# Mutating a minibinder against a metal-sulfur cluster biosynthetic enzyme

The surface covered by the binder was made mostly of loops, with a few helical residues, and combined exposed hydrophobic side chains with a small acidic patch. It belonged to a metal-sulfur cluster biosynthetic enzyme from Lactobacillaceae, shown here as a sequence that may be a single domain. All structures and binding effects below came from computational prediction, and none was measured at the bench.

Target sequence: MDESQHNRIMAVLTTVIDPELRLDVVNLGFINQVTFDQSGLLVIKLDSATMGCPISAIIEALVKEALAVLPEVVSVRVEHVWQPQWAINHMSPFARMSLGLY

Starting binder, 64 residues: PSEREREREREREQNRRVGIRVAREKFRAGILSERTMRRFIDRFEHEDPAPVALALLRVVVAAQ

Structure prediction before any mutation:
Amino acid sequence: MDESQHNRIMAVLTTVIDPELRLDVVNLGFINQVTFDQSGLLVIKLDSATMGCPISAIIEALVKEALAVLPEVVSVRVEHVWQPQWAINHMSPFARMSLGLY
Amino acid sequence: PSEREREREREREQNRRVGIRVAREKFRAGILSERTMRRFIDRFEHEDPAPVALALLRVVVAAQ
């Protein structure tokens, strides 16, 4: 996946807002990895710390909907990963300031 | 232990310390009750800190 394509995917992901925290999933550090193969399969690896609540299902659905606008994407799969685990320092400085974490 | 494992342990410890600090700060600011602050501090000391930190953030935002 080239840098331009990666940037387009990340730009779309910044439109996906966590409805409780009211910040996008990229600034919150929820996106662990993005891979896109030559078959048009886009895999989004989400941090597993979001599991175990209704919000994780909502975020997964919003991610799939947002990425469906990209014409080169045939299918989107969301995978939940356990490592590296989410930590507060995975959040951008903007997100940490918005939530009062520094 | 590998360098990756040591890095993960440092992240967990930092997450725990920052989370406890935030819980105390939000109590002092009147956003969290003393009972809620103590519950989160206890959870940070005994549980995986990542889910606890995220739960704390959601509670803090809901209280504002």

At the start, the binder's first helix lay against target A87, I88 and L101. Its third helix ran from target Q85 and W86, past F30 and T50, to L21 and the acidic D18 and E20. Each variant was built on the current lead and compared with it, beginning with this design.

## 1. R8N + L54F

R8N + L54F came out behind in the prediction. Binder R8, on the first helix, had only grazed target Q83, whereas L54, on the third, had rested against target F30, T50 and W86. The variant could not be placed on the target with confidence. Phenylalanine may have been too bulky for the leucine's space, although R8N could also have contributed.

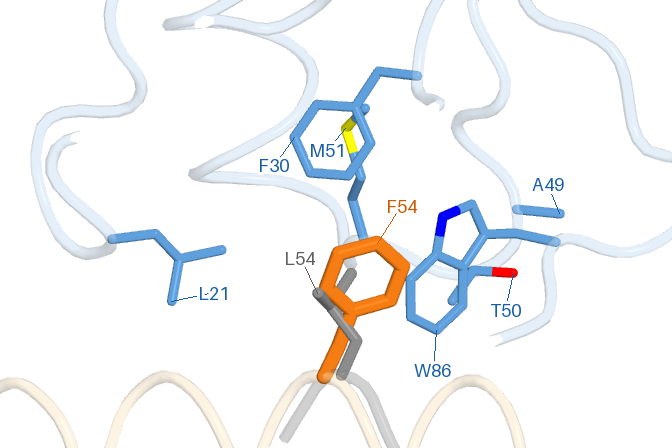
L54F beside target F30, T50 and W86, with the old side chain gray, the new one orange and target residues blue. In every panel, a dashed line is a polar contact in that particular model; a bond that most other predictions lack is treated as absent in the text.

## 2. R8F + Q14V

With R8F + Q14V, predicted affinity was essentially unchanged. On the first helix, F8 leaned on target Q85, while V14 gave up the glutamine's faint touch on target N89. Binder K26 gained a hydrogen bond to the backbone of target L99, and binder A50 lost contact with target W86. These shifts may have canceled out, and the starting design remained the current lead.

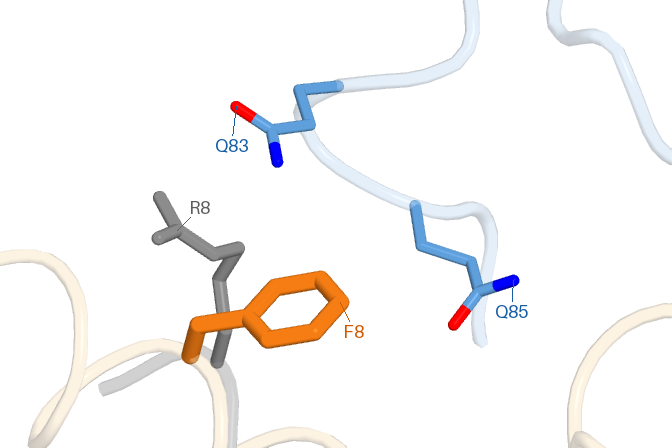
R8F with target Q83 and Q85.

## 3. N15D + V61K

N15D + V61K was strongly favored by the calculation and became the current lead. On the first helix, D15 stayed against target I88 but lacked the asparagine's contact with A87 and its hydrogen bond to the I88 backbone. On the third, K61 touched target L21, as valine had. Elsewhere, binder E11 gained a hydrogen bond to target N89, V18 reached target L101 and R58 settled against target E20, while binder V22 and L57 lost contact with target L101 and M91, respectively.

Lysine can lay its hydrocarbon stem on a leucine while bringing positive charge near an acidic patch, which may have helped. The separate shares of the mutations were unknown.

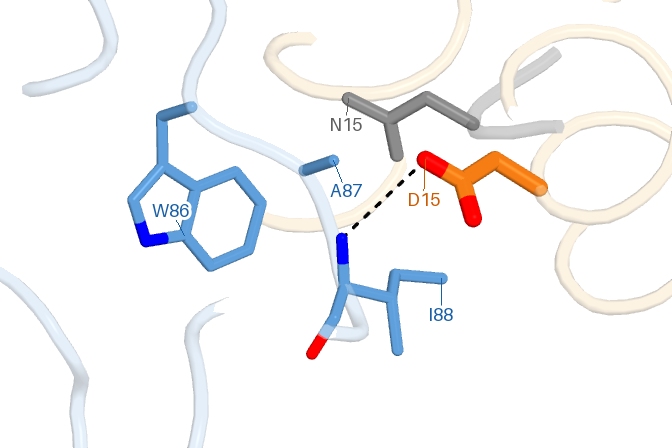
N15D near target W86, A87 and I88.

## 4. D48V + A53L

D48V + A53L fell far behind in the prediction. Binder D48, in the loop before the third helix, had brushed target Q85, and A53, within that helix, had brushed target I88. No reliable binding pose emerged. Aspartates just ahead of a helix often stabilize its start, so valine may have disturbed the binder itself, but such light contacts did not explain the loss.

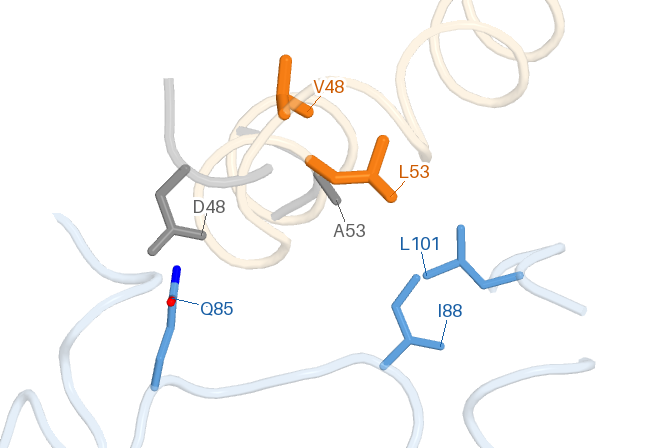
A53L and D48V with target Q85, I88 and L101.

## 5. D15M + L54Y

Predicted affinity was much lower for D15M + L54Y. Binder D15 had lain against target I88, and L54 had nestled among target L21, F30, T50 and W86. The variant's placement was uncertain. As with phenylalanine, an aromatic ring at 54 may have crowded that hollow, though the methionine's effect could not be separated.

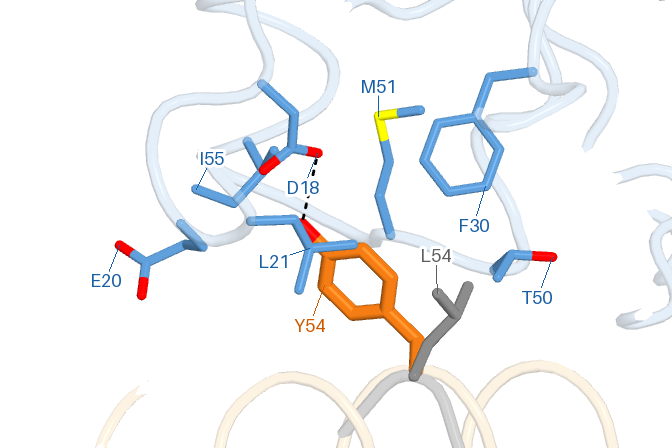
L54Y among target L21, F30, T50 and M51.

## 6. L54W + R58N

L54W + R58N was computed to be highly unfavorable, and it yielded no trustworthy pose. The largest aromatic side chain now replaced binder L54. One helical turn along, R58 had formed salt bridges with target D18 and E20 while lying against L21. Asparagine is short and neutral, so it could supply neither that reach nor that charge. Either change could have caused the loss.

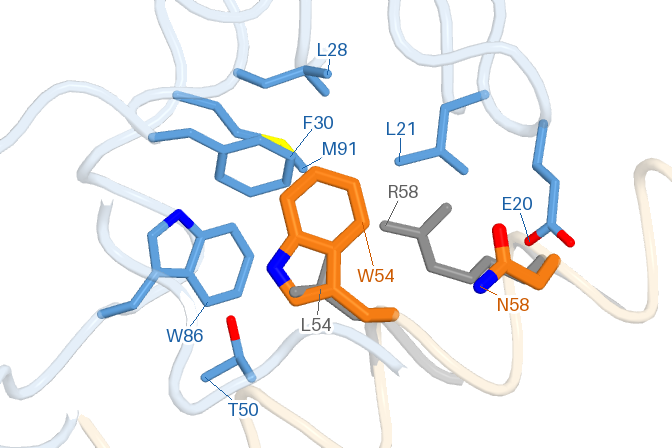
L54W and R58N overlaid on the earlier design's pose, with target E20, L21, F30 and W86.

## 7. A53V + L54G + L57S

The calculation heavily disfavored A53V + L54G + L57S, and the model found no convincing pose. Along the third helix, glycine removed the side chain in the hollow by target F30 and W86, and serine replaced a leucine that had covered target L99 and L101. Valine at 53, near target I88, added little in exchange. Stripping this hydrophobic face was a likely cause, and glycine also tends to weaken helices.

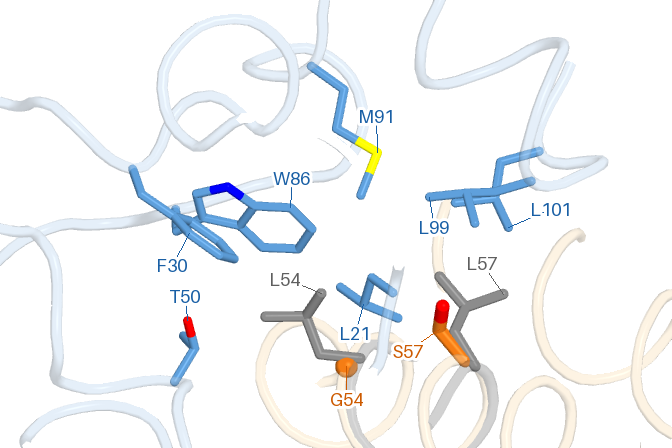
L54G and L57S superimposed on the earlier design's pose, with target F30, W86, L99 and L101.

## 8. V18F + R58L

V18F + R58L came out far behind in the prediction, without a dependable pose. Binder V18, on the first helix, had touched target L101, where phenylalanine would need more room. Leucine at 58 could in principle still cover target L21, but could not pair with D18 and E20. Together with variant 6, this suggested a need for the arginine's charge, though neither variant tested it alone.

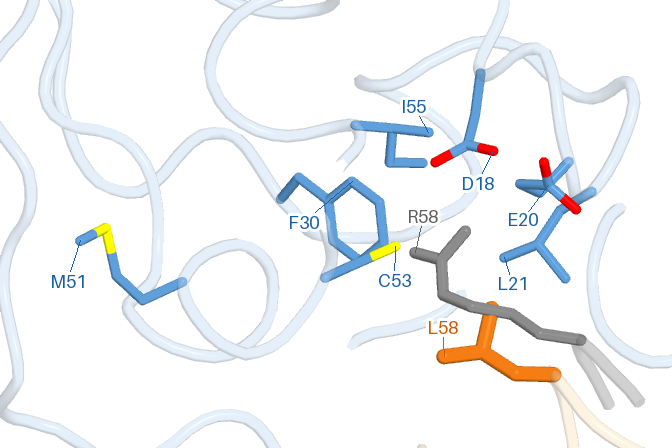
R58L near target D18, E20, L21 and I55.

## 9. A50L + A53S

For A50L + A53S, predicted affinity dropped sharply and the binder's position became uncertain. Binder A50, early in the third helix, had sat against target W86 and A87, perhaps too closely to admit a leucine. Serine at 53 also put a polar hydroxyl near the hydrophobic target I88.

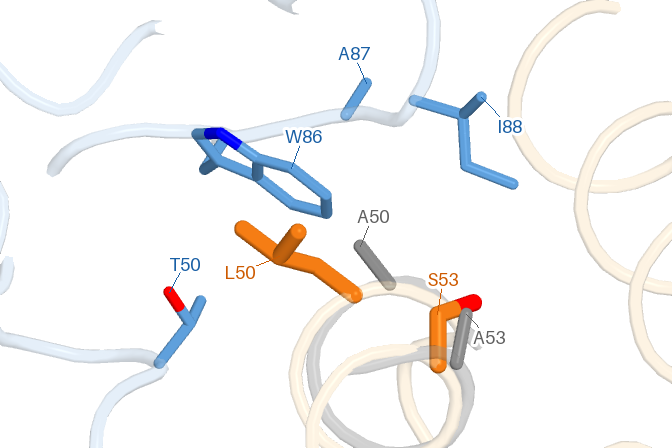
A50L and A53S laid onto the earlier design's pose, with target W86, A87 and I88.

## 10. E11V + L54D

E11V + L54D was strongly disfavored by the calculation, which produced no credible pose. Valine could not make the side-chain hydrogen bond from binder E11 to target N89. Aspartate at 54 would put a charge among target L21, F30 and W86, where shedding its water should be costly. Larger, smaller and charged replacements for L54 had now all fared poorly, always alongside other mutations.

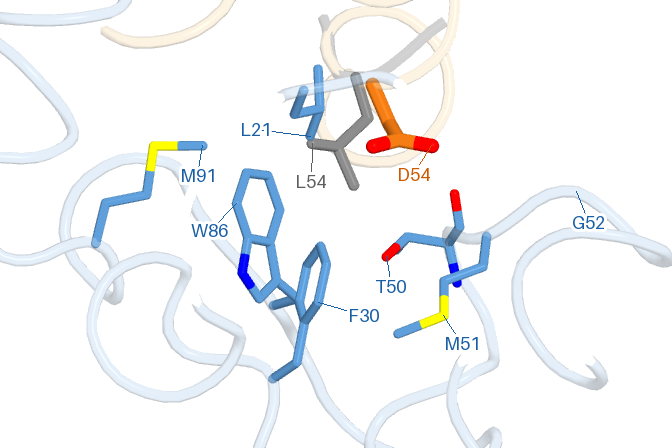
L54D placed on the earlier design's pose, with target L21, F30, T50 and W86.

## 11. D15T + E45K + A50H

D15T + E45K + A50H was computed to be very unfavorable, although a pose was retained. T15 touched target I88 as aspartate had, and position 45, on the second helix, made no lasting contact before or after. H50 kept the alanine's contacts with target W86 and A87, adding Q85 and a hydrogen bond to the W86 backbone. The contacts did not account for the outcome: a richer local network was no guarantee of stronger predicted binding.

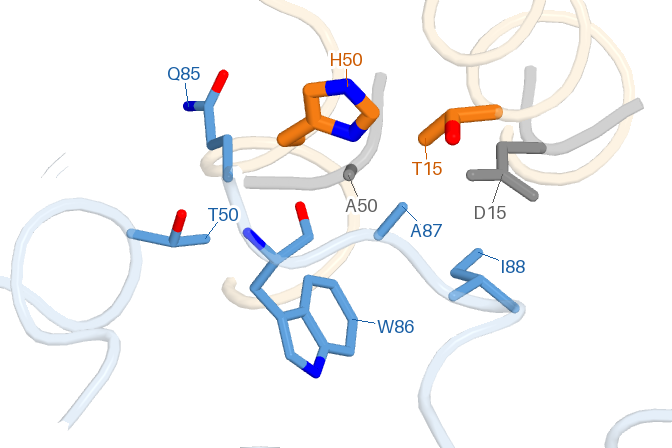
A50H and D15T with target Q85, W86, A87 and I88.

## 12. E11H + A50S + L57Q

The prediction put E11H + A50S + L57Q far behind the current lead, with no well-defined pose. Histidine replaced the glutamate bonded to target N89, serine added polarity beside target W86 and A87, and glutamine replaced the leucine on target L99 and L101. As in variant 7, a polar residue at 57 probably suited those leucines poorly, but the other changes may have mattered too.

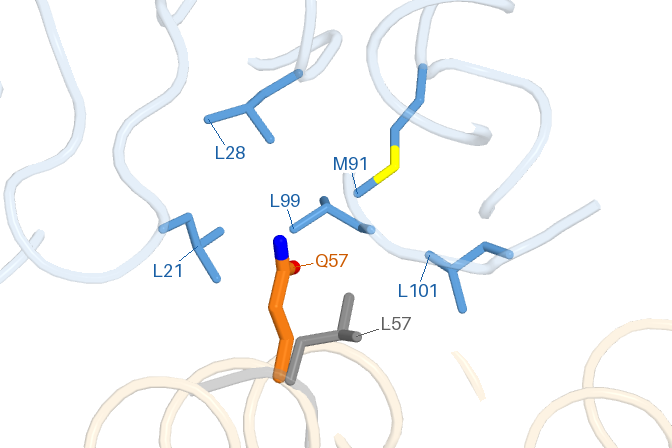
L57Q overlaid on the earlier design's pose, with target M91, L99 and L101.

## 13. E11I + D15M + K61D

Predicted affinity was far lower with E11I + D15M + K61D, and the pose was unresolved. The first helix lost acidic side chains facing target N89 and I88, including the hydrogen-bonding group of E11. Aspartate at 61 reversed the charge of a residue that had rested on target L21, and may have been repelled by the neighboring target D18 and E20.

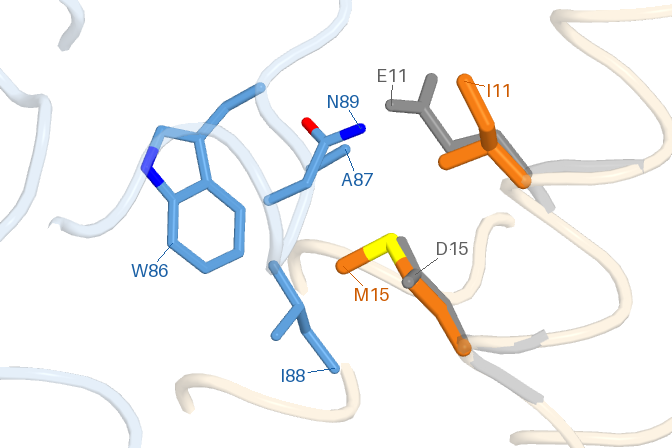
E11I and D15M set onto the earlier design's pose, with target A87, I88 and N89.

## 14. Q14R + V18I

Q14R + V18I came out ahead in the prediction and became the current lead. Binder Q14 had made no persistent contact, and R14 only skimmed target N89. I18 kept the valine's contact with target L101 and also reached I88. One extra carbon bridging these hydrophobic residues was a plausible source of the gain, although the arginine could have contributed.

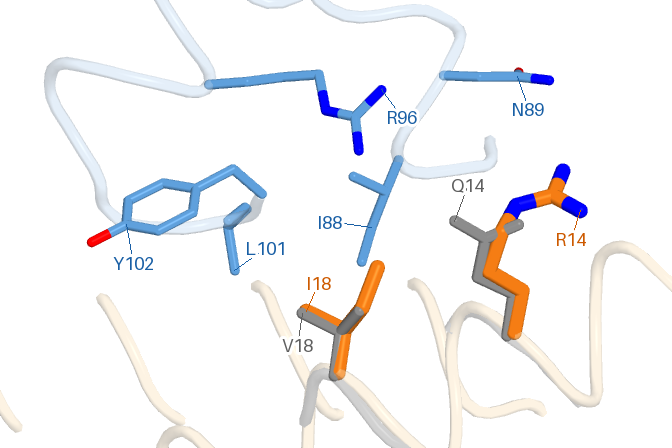
V18I and Q14R with target I88, N89 and L101.

## 15. D15N + I18V + K61V

D15N + I18V + K61V, which restored three starting residues, was computed to be much less favorable. In the current lead, D15 had hydrogen-bonded to the backbone of target I88; N15 did too, and added contact with A87. V18 held target I88 but lost L101, and position 61 only grazed the region around target E20 and L21 with either side chain.

Binder E11 lost its bond to target N89, and binder D48 and A50 slipped off target Q85 and A87. New contacts from binder V22, A53 and L57, to target L101, I88 and M91 respectively, evidently did not compensate.

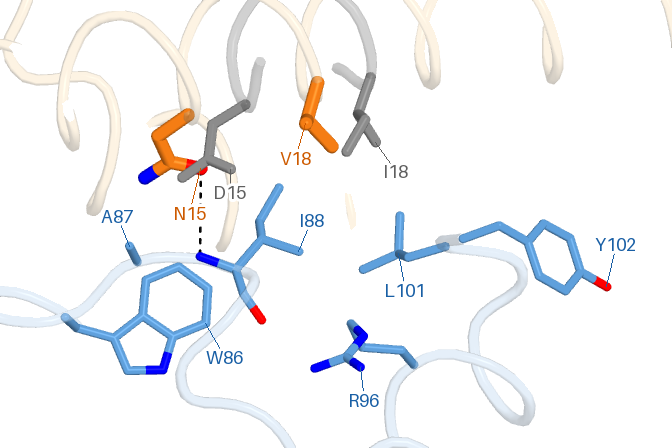
D15N and I18V with target A87, I88 and L101.

## 16. F27Y + A53L + V59A

F27Y + A53L + V59A was favored by the calculation and was carried forward as the current lead. Positions 27 and 59, on the first and third helices, had no stable target contact before or after. Where A53 had hardly reached target I88, L53 rested on both I88 and W86. Binder A50 shifted from target A87 to Q85, which binder D48 released, while R58 gained target I55 and K61 settled on target L21.

Fuller hydrophobic packing at 53 was the likeliest explanation, though it was not isolated. A53L had also appeared in variant 4, so that loss may have reflected D48V or the earlier background.

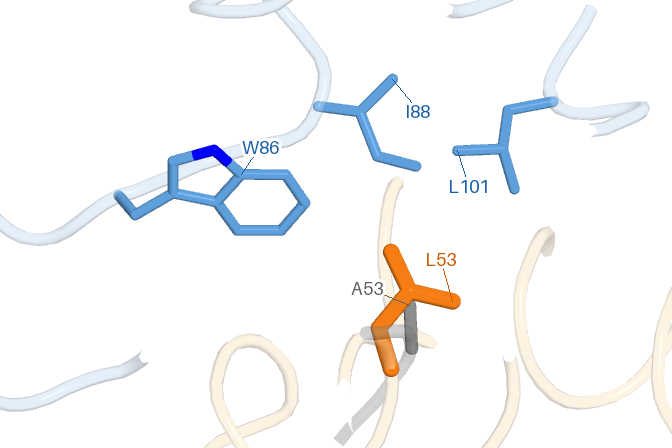
A53L with target W86, I88 and L101.

## 17. E47G + A55Q

E47G + A55Q came out about level in the prediction, and the current lead was kept. Neither loop position 47 nor third-helix position 55 of the binder engaged the target consistently, before or after mutation, which fitted the neutral result.

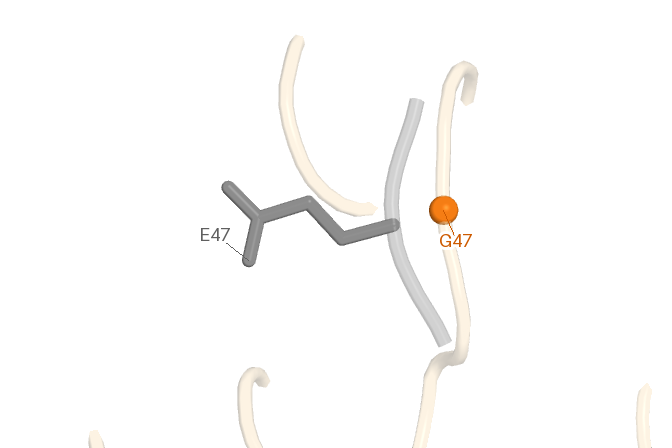
E47G, with no target residue close enough to be drawn.

## 18. D15N + K61V

With D15N + K61V, predicted affinity was much lower. N15 kept the hydrogen bond to the target I88 backbone but packed against A87 in place of I88. K61 had lain on target E20 and L21, which V61 merely brushed. Binder I18 also lost target L101, and binder R21 lost a hydrogen bond to the backbone of target Y102. This reversal supported variant 3: D15 and K61 mattered as a pair, though one might have supplied most of the benefit.

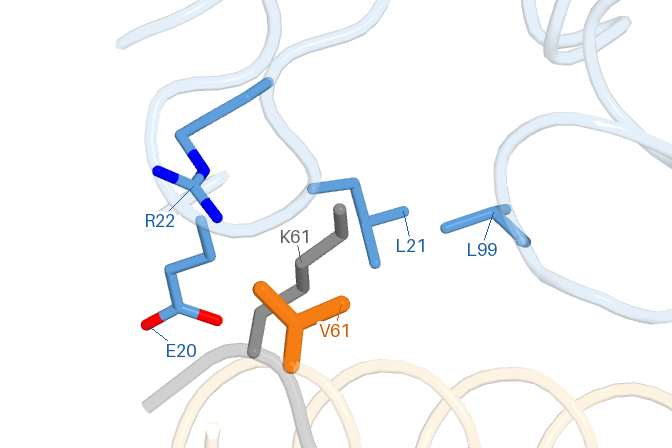
K61V with target E20, L21, R22 and L99.

## The resulting design

The best design overall was variant 16, carrying Q14R + N15D + V18I + F27Y + A53L + V59A + V61K. It came out far ahead of the start in the prediction, with a confidently modelled interface.

Final sequence: PSERERERERERERDRRIGIRVAREKYRAGILSERTMRRFIDRFEHEDPAPVLLALLRAVKAAQ

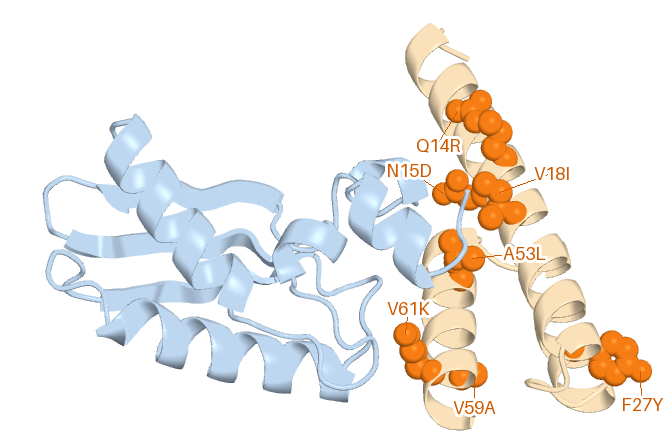
The whole final complex, with the target pale blue, the binder pale orange and side chains that differ from the start as orange spheres.

## What the predictions favored against this target

The predictions favored a center of medium-sized aliphatic side chains on the binder: L54 against target F30, T50 and W86, L53 against W86 and I88, L57 against L99 and L101, and I18 bridging I88 and L101. Binder position 50, beside target Q85 and W86, fared best as alanine.

Around that center, they favored long, positive side chains at the target's acidic patch, with binder R58 pairing with D18 and E20, and K61 lying along E20 and L21. On the first helix, the preferred design used E11, D15 and R21 for hydrogen bonds to target N89, the I88 backbone and the Y102 backbone, respectively.

Substitutions to avoid, on this computed evidence, were aromatics, glycine or aspartate at binder position 54, polar residues at 57, larger or polar residues at 50, loss of positive charge at 58 or 61, and replacement of the acids at 11 and 15. Every variant combined mutations, so these preferences remained inferences from recurring patterns.